User: A tyrosine in a loop marks the site on my target, an SMI1/KNR4 family protein from Euryarchaeota.

The target sequence is: MRRNPGNAIANARLELQDVIEEILRKHRIDPGDHNYDMRLRMPTYLDPFTGRIDSYESAGQNGDPILFVKKMGGKFIRMGQYYEMNGDHTSDPVIAMDAGSSYWVPVRIDRAVGDIFCYYNENGRRVMYPDKIEEFMSIQRMFAQKIREQGWLDSGIKLKRK

My starting minibinder is: MTAREAFDALTPEDKAMVLAQRREVLADAEEEGFSDDEIETARLFLAMLVAYLLAKNGISPPVEADPEEFEEVLEEAAEEEAR

Predicted structure:
């Protein structure tokens, strides 16, 4: 008996958490670590005419996406995809969560079409916006699916540190 | 809508699932030695779970809520279940 029939709500853990943790572990990063800055590119092709090989400049400058996952302060984790355009790292969306425990919590999504705020902390007062959580869940699910479909689990290559 | 009203609006199955998740969180906290901050984050996760379950069942969750109020409601409900 491999699958529980509780496909609705029995597991509320975010799909995005699952895929990002699997990617982090494949690159020898413990998701529970306090700080990390993982940036991945896709493999490139050696052009037999130009002799071009994979480089940091080539990975971003040709419009290939860079997947980033950055955790700071033991809690705040941000992720997204960006393209290096004229030295600009434009990313849309950027998804932020509280990864301060093994149960990652929706915080916000930054988007060109409008931000979503699920949680806000001001002057020691915690405020949640429960009516925004379903939209967050939809977006994180789509992003997790995109990450899987693009092949980041199998093909992503760590960028060299700047 | 208050945190009490939000929890009370869940189906009996969803209430039981939230309380089961709370038990799992507390067990993990004991076994792994969660700090106070880690416990607080995990409790916030439980509050978000209540809001998600309401929305998924077509019940409009509150526009704004205090997560500590959800924690108080869940703690009371867990004590009632343990009787």
């Amino acid at each position: 008996m491999r699958r529980n029939p509780g496909n609705a709500i029995a597991n509320a853990r975010l799909e995005l958490q699952d895929v990002i943790e699997e990617i982090l572990r494949k690159h020898r990063i413990d998701p529970g670590d306090h700080n990390y800055d993982m940036r991945l590119r896709m493999p490139t092709y050696l052009d037999p005419f130009t002799g071009r090989i994979d480089s940091y400049e080539s990975a971003g400058q040709n419009g290939d996406p860079i997947l980033f996952v950055k955790k700071m302060g033991g809690k705040f984790i941000r992720m997204g995809q960006y393209y290096e355009m004229n030295g600009d790292h434009t990313s849309d969306p950027v998804i932020a969560m509280d990864a301060g425990s093994s149960y990652w919590v929706p915080v916000r999504i930054d988007r060109a079409v409008g931000d979503i705020f699920c949680y806000y902390n001001e002057n020691g007062r915690r405020v949640m916006y429960p009516d925004k959580i379903e939209e967050f869940m939809s977006i994180q699910r789509m992003f997790a699916q995109k990450i899987r479909e693009q092949g980041w689990l199998d093909s992503g290559i760590k960028l060299k540190r700047k | 809508m208050t945190a009490r009203e939000a929890f009370d609006a869940l189906t009996p199955e969803d209430k039981a699932m939230v309380l089961a998740q709370r038990r799992e969180v507390l067990a993990d906290a004991e076994e792994e030695g969660f700090s106070d901050d880690e416990i607080e984050t995990a409790r916030l996760f439980l509050a978000m779970l209540v809001a998600y379950l309401l929305a998924k069942n077509g019940i409009s969750p509150p526009v704004e809520a205090d997560p500590e109020e959800f924690e108080e409601v869940l703690e009371e409900a867990a004590e009632e279940e343990a009787r």

How do they fit together?

Model: The binder's helix 2 meets that tyrosine, target Y103. Helix 3 lies across target V105, Y119, M128 and I133, and the following loop runs beside the strand carrying M128. All structures and outcomes here are computed predictions, with no affinity measurements behind them.

User: How should E40L+E64Q rank against the starting design?

Model: Binder E40, in helix 3, forms a salt bridge with target R126, and loop residue E64 rests on target V127 and Y129. The variant is predicted to rank about level, so the start remains the running best. L40 and Q64 keep the same neighbours without the salt bridge, which suggests that this charge pair adds little.

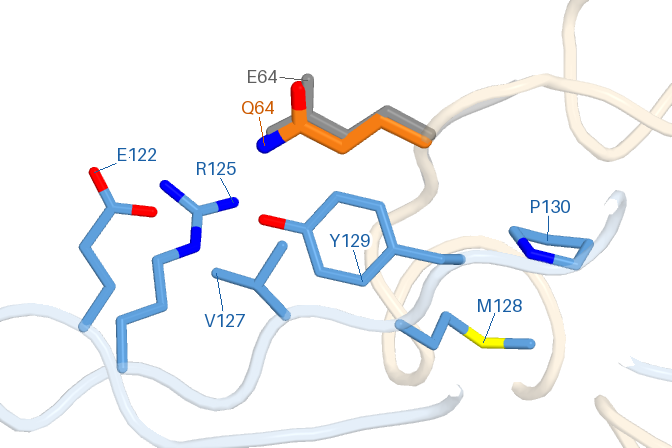
E64Q near target V127 and Y129, with the old side chain gray, the new one orange and target residues blue. Dashes in these pictures mark polar contacts in a single prediction; some don't hold up in repeat predictions, and the text doesn't count them.

User: Is E40R predicted to be worse at binding than the running best?

Model: This substitution reverses the charge paired with target R126. No, predicted binding is far better, and E40R is carried forward. R40 only grazes R126, while binder Q21 gains contact with target N11, and binder T41 with target S101. The binder may settle differently, but the contacts don't explain so large a gain. Losing the acid seems insufficient, since the leucine variant loses it too.

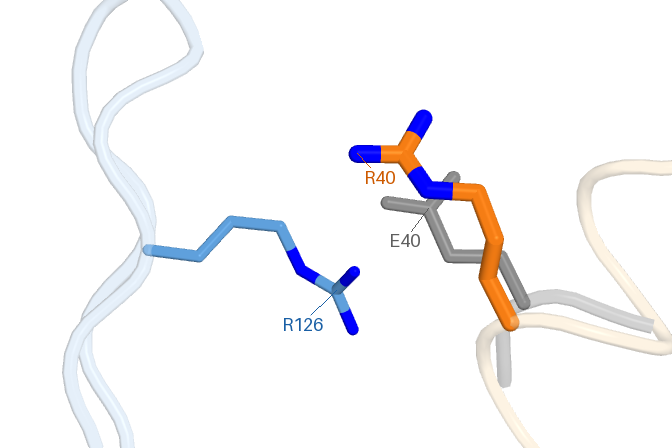
E40R beside target R126.

User: I'm planning to introduce R40F+F45Y. What happens to binding?

Model: In helix 3, R40 brushes target R126 and F45 sits against target A12 and Y103. Predicted binding decreases sharply, so neither substitution is kept. F40 lies against target Y119 and R126. Y45 retains Y103 and hydrogen-bonds to the backbone of target I9, while binder Q21 loses target N11. Burying a hydroxyl may cost more than its bond repays, though losing R40 could equally be responsible.

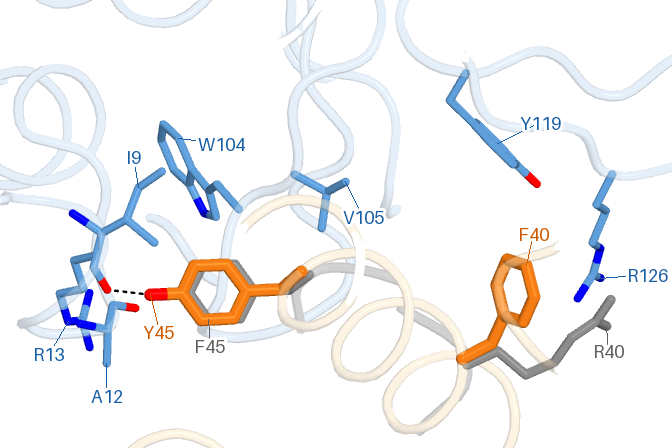
R40F+F45Y with target I9, A12, Y119 and R126.

User: Is the target predicted to be bound less tightly after V63A+A65H?

Model: In the binder's loop, V63 touches target D131, while A65 nestles against target M128 and P130 and shares a backbone hydrogen bond with M128. Yes, far less tightly in the prediction, and the running best stands. The variant has no reliable placement, so its contacts are unknown. Histidine may crowd the backbone pairing, or trimming the valine may remove useful packing.

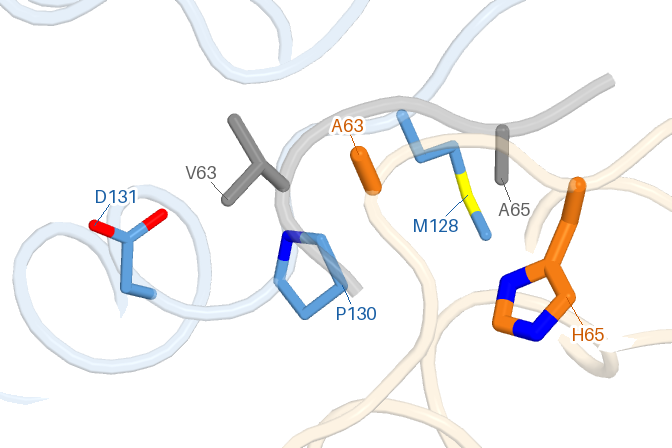
V63A+A65H with target M128, P130 and D131.

User: Gain, loss or no change from D28Y+A51P?

Model: D28, in helix 2, hydrogen-bonds to target Y103, and A51, in helix 3, fits against target P130 and I133. A large predicted loss, so both are dropped. Again, how the variant docks is uncertain. Proline lacks the backbone hydrogen donor a helix needs and could distort helix 3, but the trial cannot separate that from replacing D28.

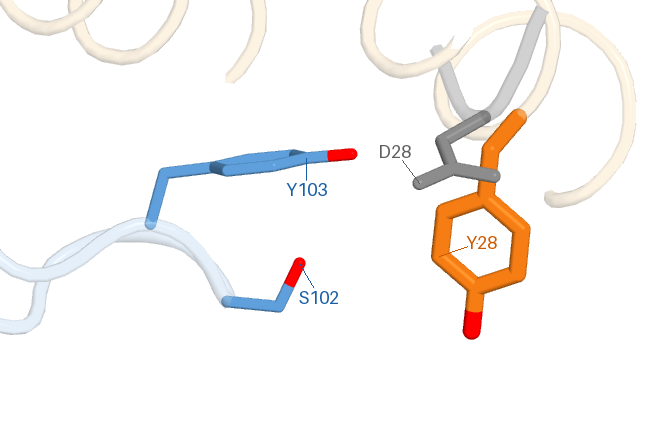
D28Y near target S102 and Y103, with the variant overlaid on the earlier design's pose.

User: Any binding benefit from T41N+L44F?

Model: Both sit in helix 3, T41 against target S101 and L44 against target V105 and Y119. None: the pair is a serious predicted liability and is left behind. N41 hydrogen-bonds to target R126, and F44 extends to target P106, R126, M128 and I133, but binder M48 loses target V105 and C118. The ring may displace M48, or asparagine may suit position 41 poorly. Added contacts need not mean a better fit.

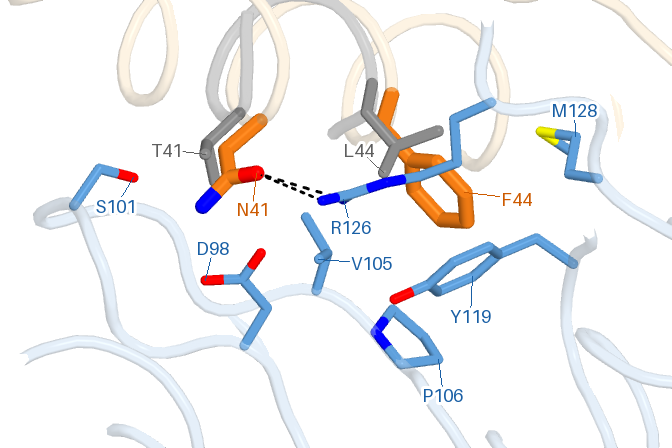
T41N+L44F among target S101, V105, Y119, R126 and M128.

User: How should K56R+A65G rank against the running best?

Model: K56, in helix 3, skims target N7 and E134, and A65 pairs its backbone with target M128. The variant is predicted to rank above the running best, so both substitutions join E40R. R56 makes only slight contact with E134. G65 now pairs with the backbone of target R126, and binder V63 takes over the bond to M128. Glycine's flexibility plausibly lets the loop shift along the strand, although neither substitution is tested alone.

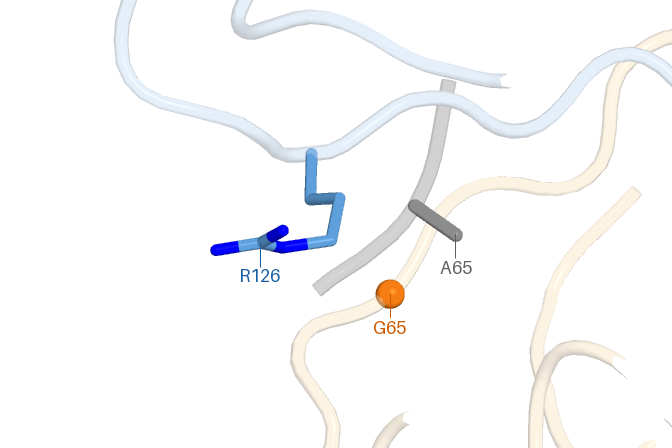
A65G beside target R126, with the old binder overlaid on the new pose.

User: Is L44Y+P61D expected to be worse at binding than the running best?

Model: L44 now contacts target V105, Y119 and R126, while loop residue P61 hardly reaches target P130. No, it is predicted to be about equivalent, and the running best is unchanged. Y44 keeps V105 and R126 but loses Y119, and D61 stays marginal. A ring can apparently fit at 44, so bulk alone is an unlikely explanation for T41N+L44F.

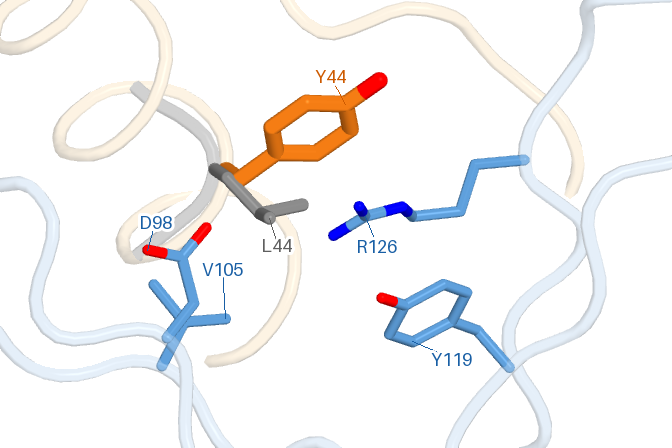
L44Y with target D98, V105, Y119 and R126.

User: What happens to binding if I introduce M17F?

Model: M17, in helix 2, has no consistent target contact in the running best. Predicted binding stays put, so methionine remains. F17 reaches target I9, A10 and A12. Elsewhere, binder D66 gains a hydrogen bond to the backbone of target R126, and binder E64 loses its salt bridge with target R125. These changes may offset each other.

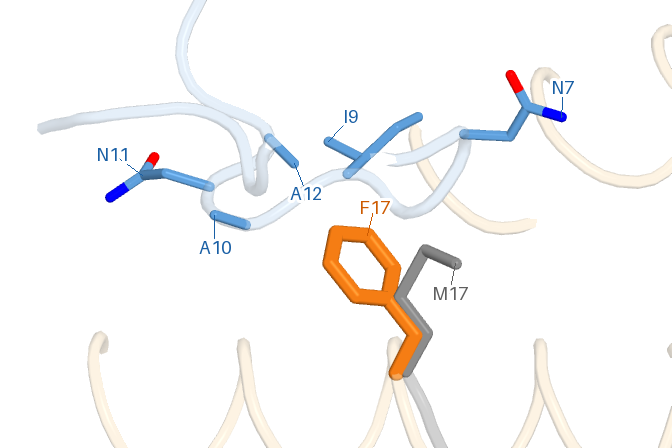
M17F near target I9, A10 and A12.

User: Is the target expected to be bound less tightly after T11S+E38Q?

Model: T11 is in a binder loop with no lasting target contact, and E38, in helix 3, leans on target S101. No, about equally tightly by prediction, and neither is adopted. S11 stays off the interface and Q38 still meets S101, so that contact probably needs no negative charge.

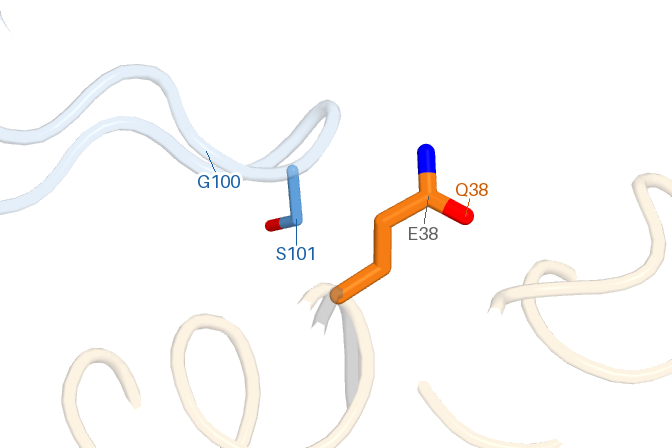
E38Q beside target G100 and S101.

User: Gain, loss or no change from P61D alone?

Model: Binder P61 only brushes target P130. Essentially no change is predicted, and proline stays. D61 is just as peripheral, which probably explains the tolerance. It also makes it less likely that P61D masks an effect of L44Y in their shared trial.

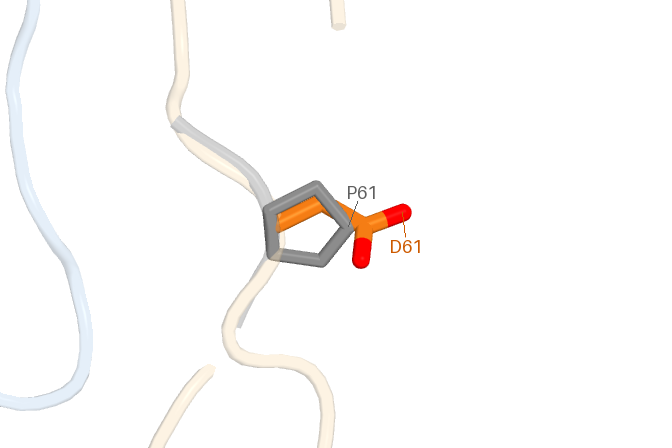
P61D, with no target residue near enough to draw.

User: Any binding benefit from A42E+V63W?

Model: A42, in helix 3, lightly touches target S101. V63 lies against target M128 and P130, with its backbone bonded to M128. None: this is a major predicted liability, and the running best stands. No trustworthy bound arrangement emerges. Tryptophan may be too large for the loop's close approach, or glutamate may put a charge in a cramped spot. Both variants altering V63 fare badly, but each includes another substitution.

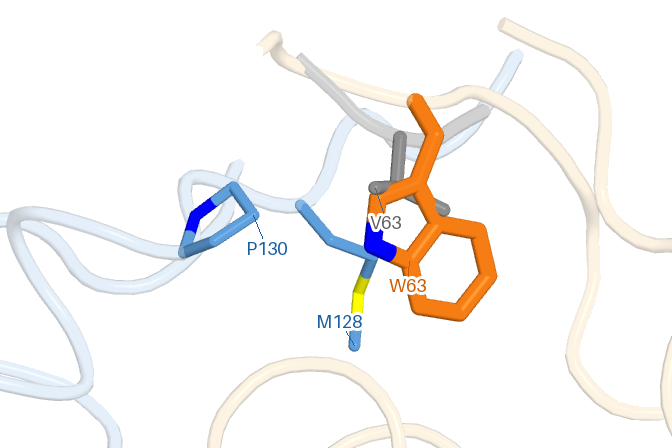
V63W with target M128 and P130.

User: How should T41L+L44V rank against the running best?

Model: Binder T41 sits against target G100 and S101, and L44 against target V105, Y119 and R126. The variant is predicted to rank below the running best and is not kept. L41 touches target D98, G100 and V105, while the shorter V44 loses R126. Farther along, binder A47, A51 and Y52 lose target M128, P130 and I133 respectively. Redistributing bulk may therefore tilt helix 3 away from that hydrophobic surface.

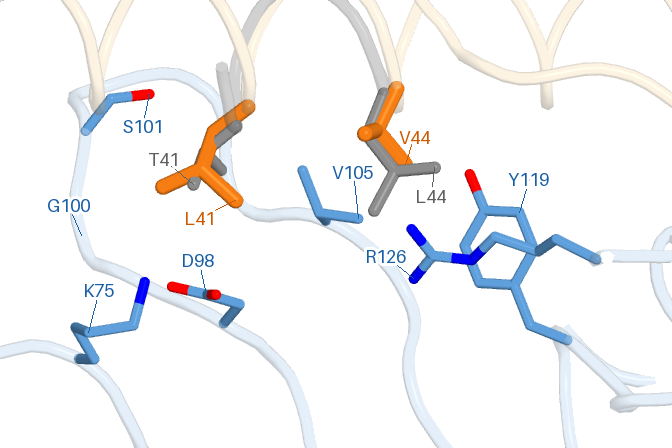
T41L+L44V among target D98, G100, V105, Y119 and R126.

User: Is T41V+R56L predicted to be worse at binding than the running best?

Model: Binder T41 meets target G100 and S101, and R56 just reaches target E134. No, predicted binding is about equivalent, so nothing is carried forward. V41 keeps both neighbours and adds target D98, while L56 rests on target R3 and E134. Valine resembles threonine in shape, which suggests that a small branched side chain matters more at 41 than the hydroxyl.

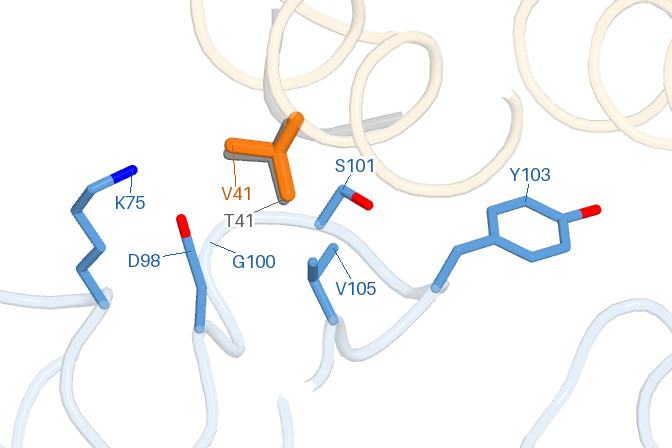
T41V near target D98, G100 and S101.

User: I'm planning to introduce E24Y+R56H. What happens to binding?

Model: E24, in helix 2, makes glancing contact with target Y103, as R56 does with target E134. Predicted binding stays about the same, and the running best is retained. Y24 lies against target N11 and Y103, and H56 against target R3. These contacts may be too peripheral to contribute much.

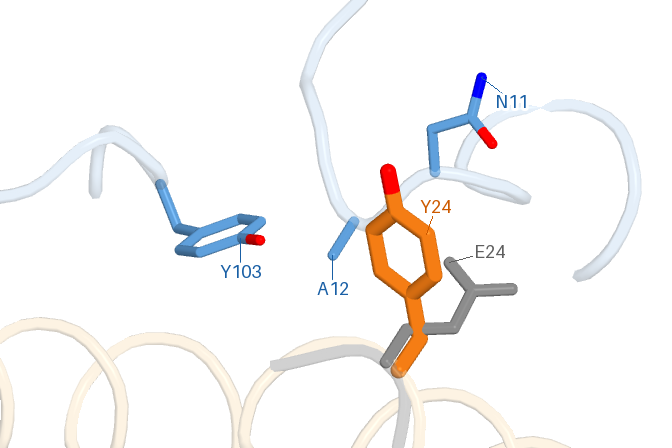
E24Y with target N11, A12 and Y103.

User: Which design is best overall, and what does this target want?

Model: The best is E40R+K56R+A65G, predicted to bind far better than the start.

Its sequence is: MTAREAFDALTPEDKAMVLAQRREVLADAEEEGFSDDEIRTARLFLAMLVAYLLARNGISPPVEGDPEEFEEVLEEAAEEEAR

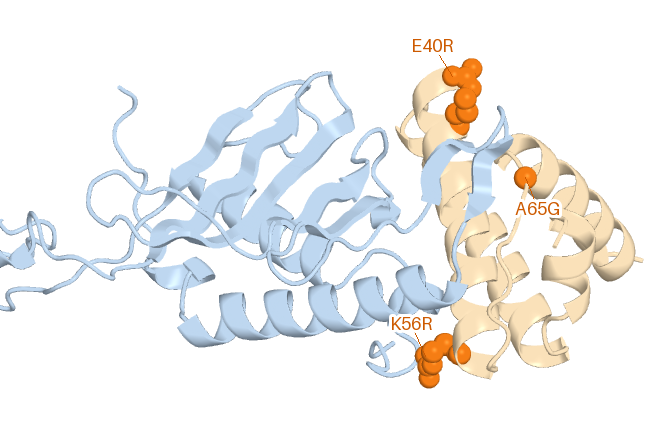
The whole final complex, with the target pale blue, the binder pale orange and side chains that differ from the start as orange spheres.

The predictions favor a largely hydrophobic face on helix 3, where binder L44, A47, M48, A51, Y52 and A55 cover the target surface around V105, Y119, M128, P130 and I133. Binder V25, F34 and F45 surround target Y103, while D28 hydrogen-bonds to it and forms a salt bridge with target R13. The binder's loop pairs with the target strand through the backbones of V63 and G65.

They also favor arginine at 40, the only gain traced to a single substitution, though its mechanism is unclear. Glycine at 65 and threonine or valine at 41 look suitable, on the evidence of paired substitutions. Binder positions 11, 17, 24, 38, 56 and 61 tolerate the replacements tried, and 44 accepts tyrosine.

The predictions argue against proline within helix 3, resizing V63, bulk at 65, asparagine or leucine at 41, phenylalanine or valine at 44, glutamate at 42, phenylalanine at 40, and tyrosine at 28 or 45. Each of those warnings comes from a pair of substitutions, so either partner could be the cause.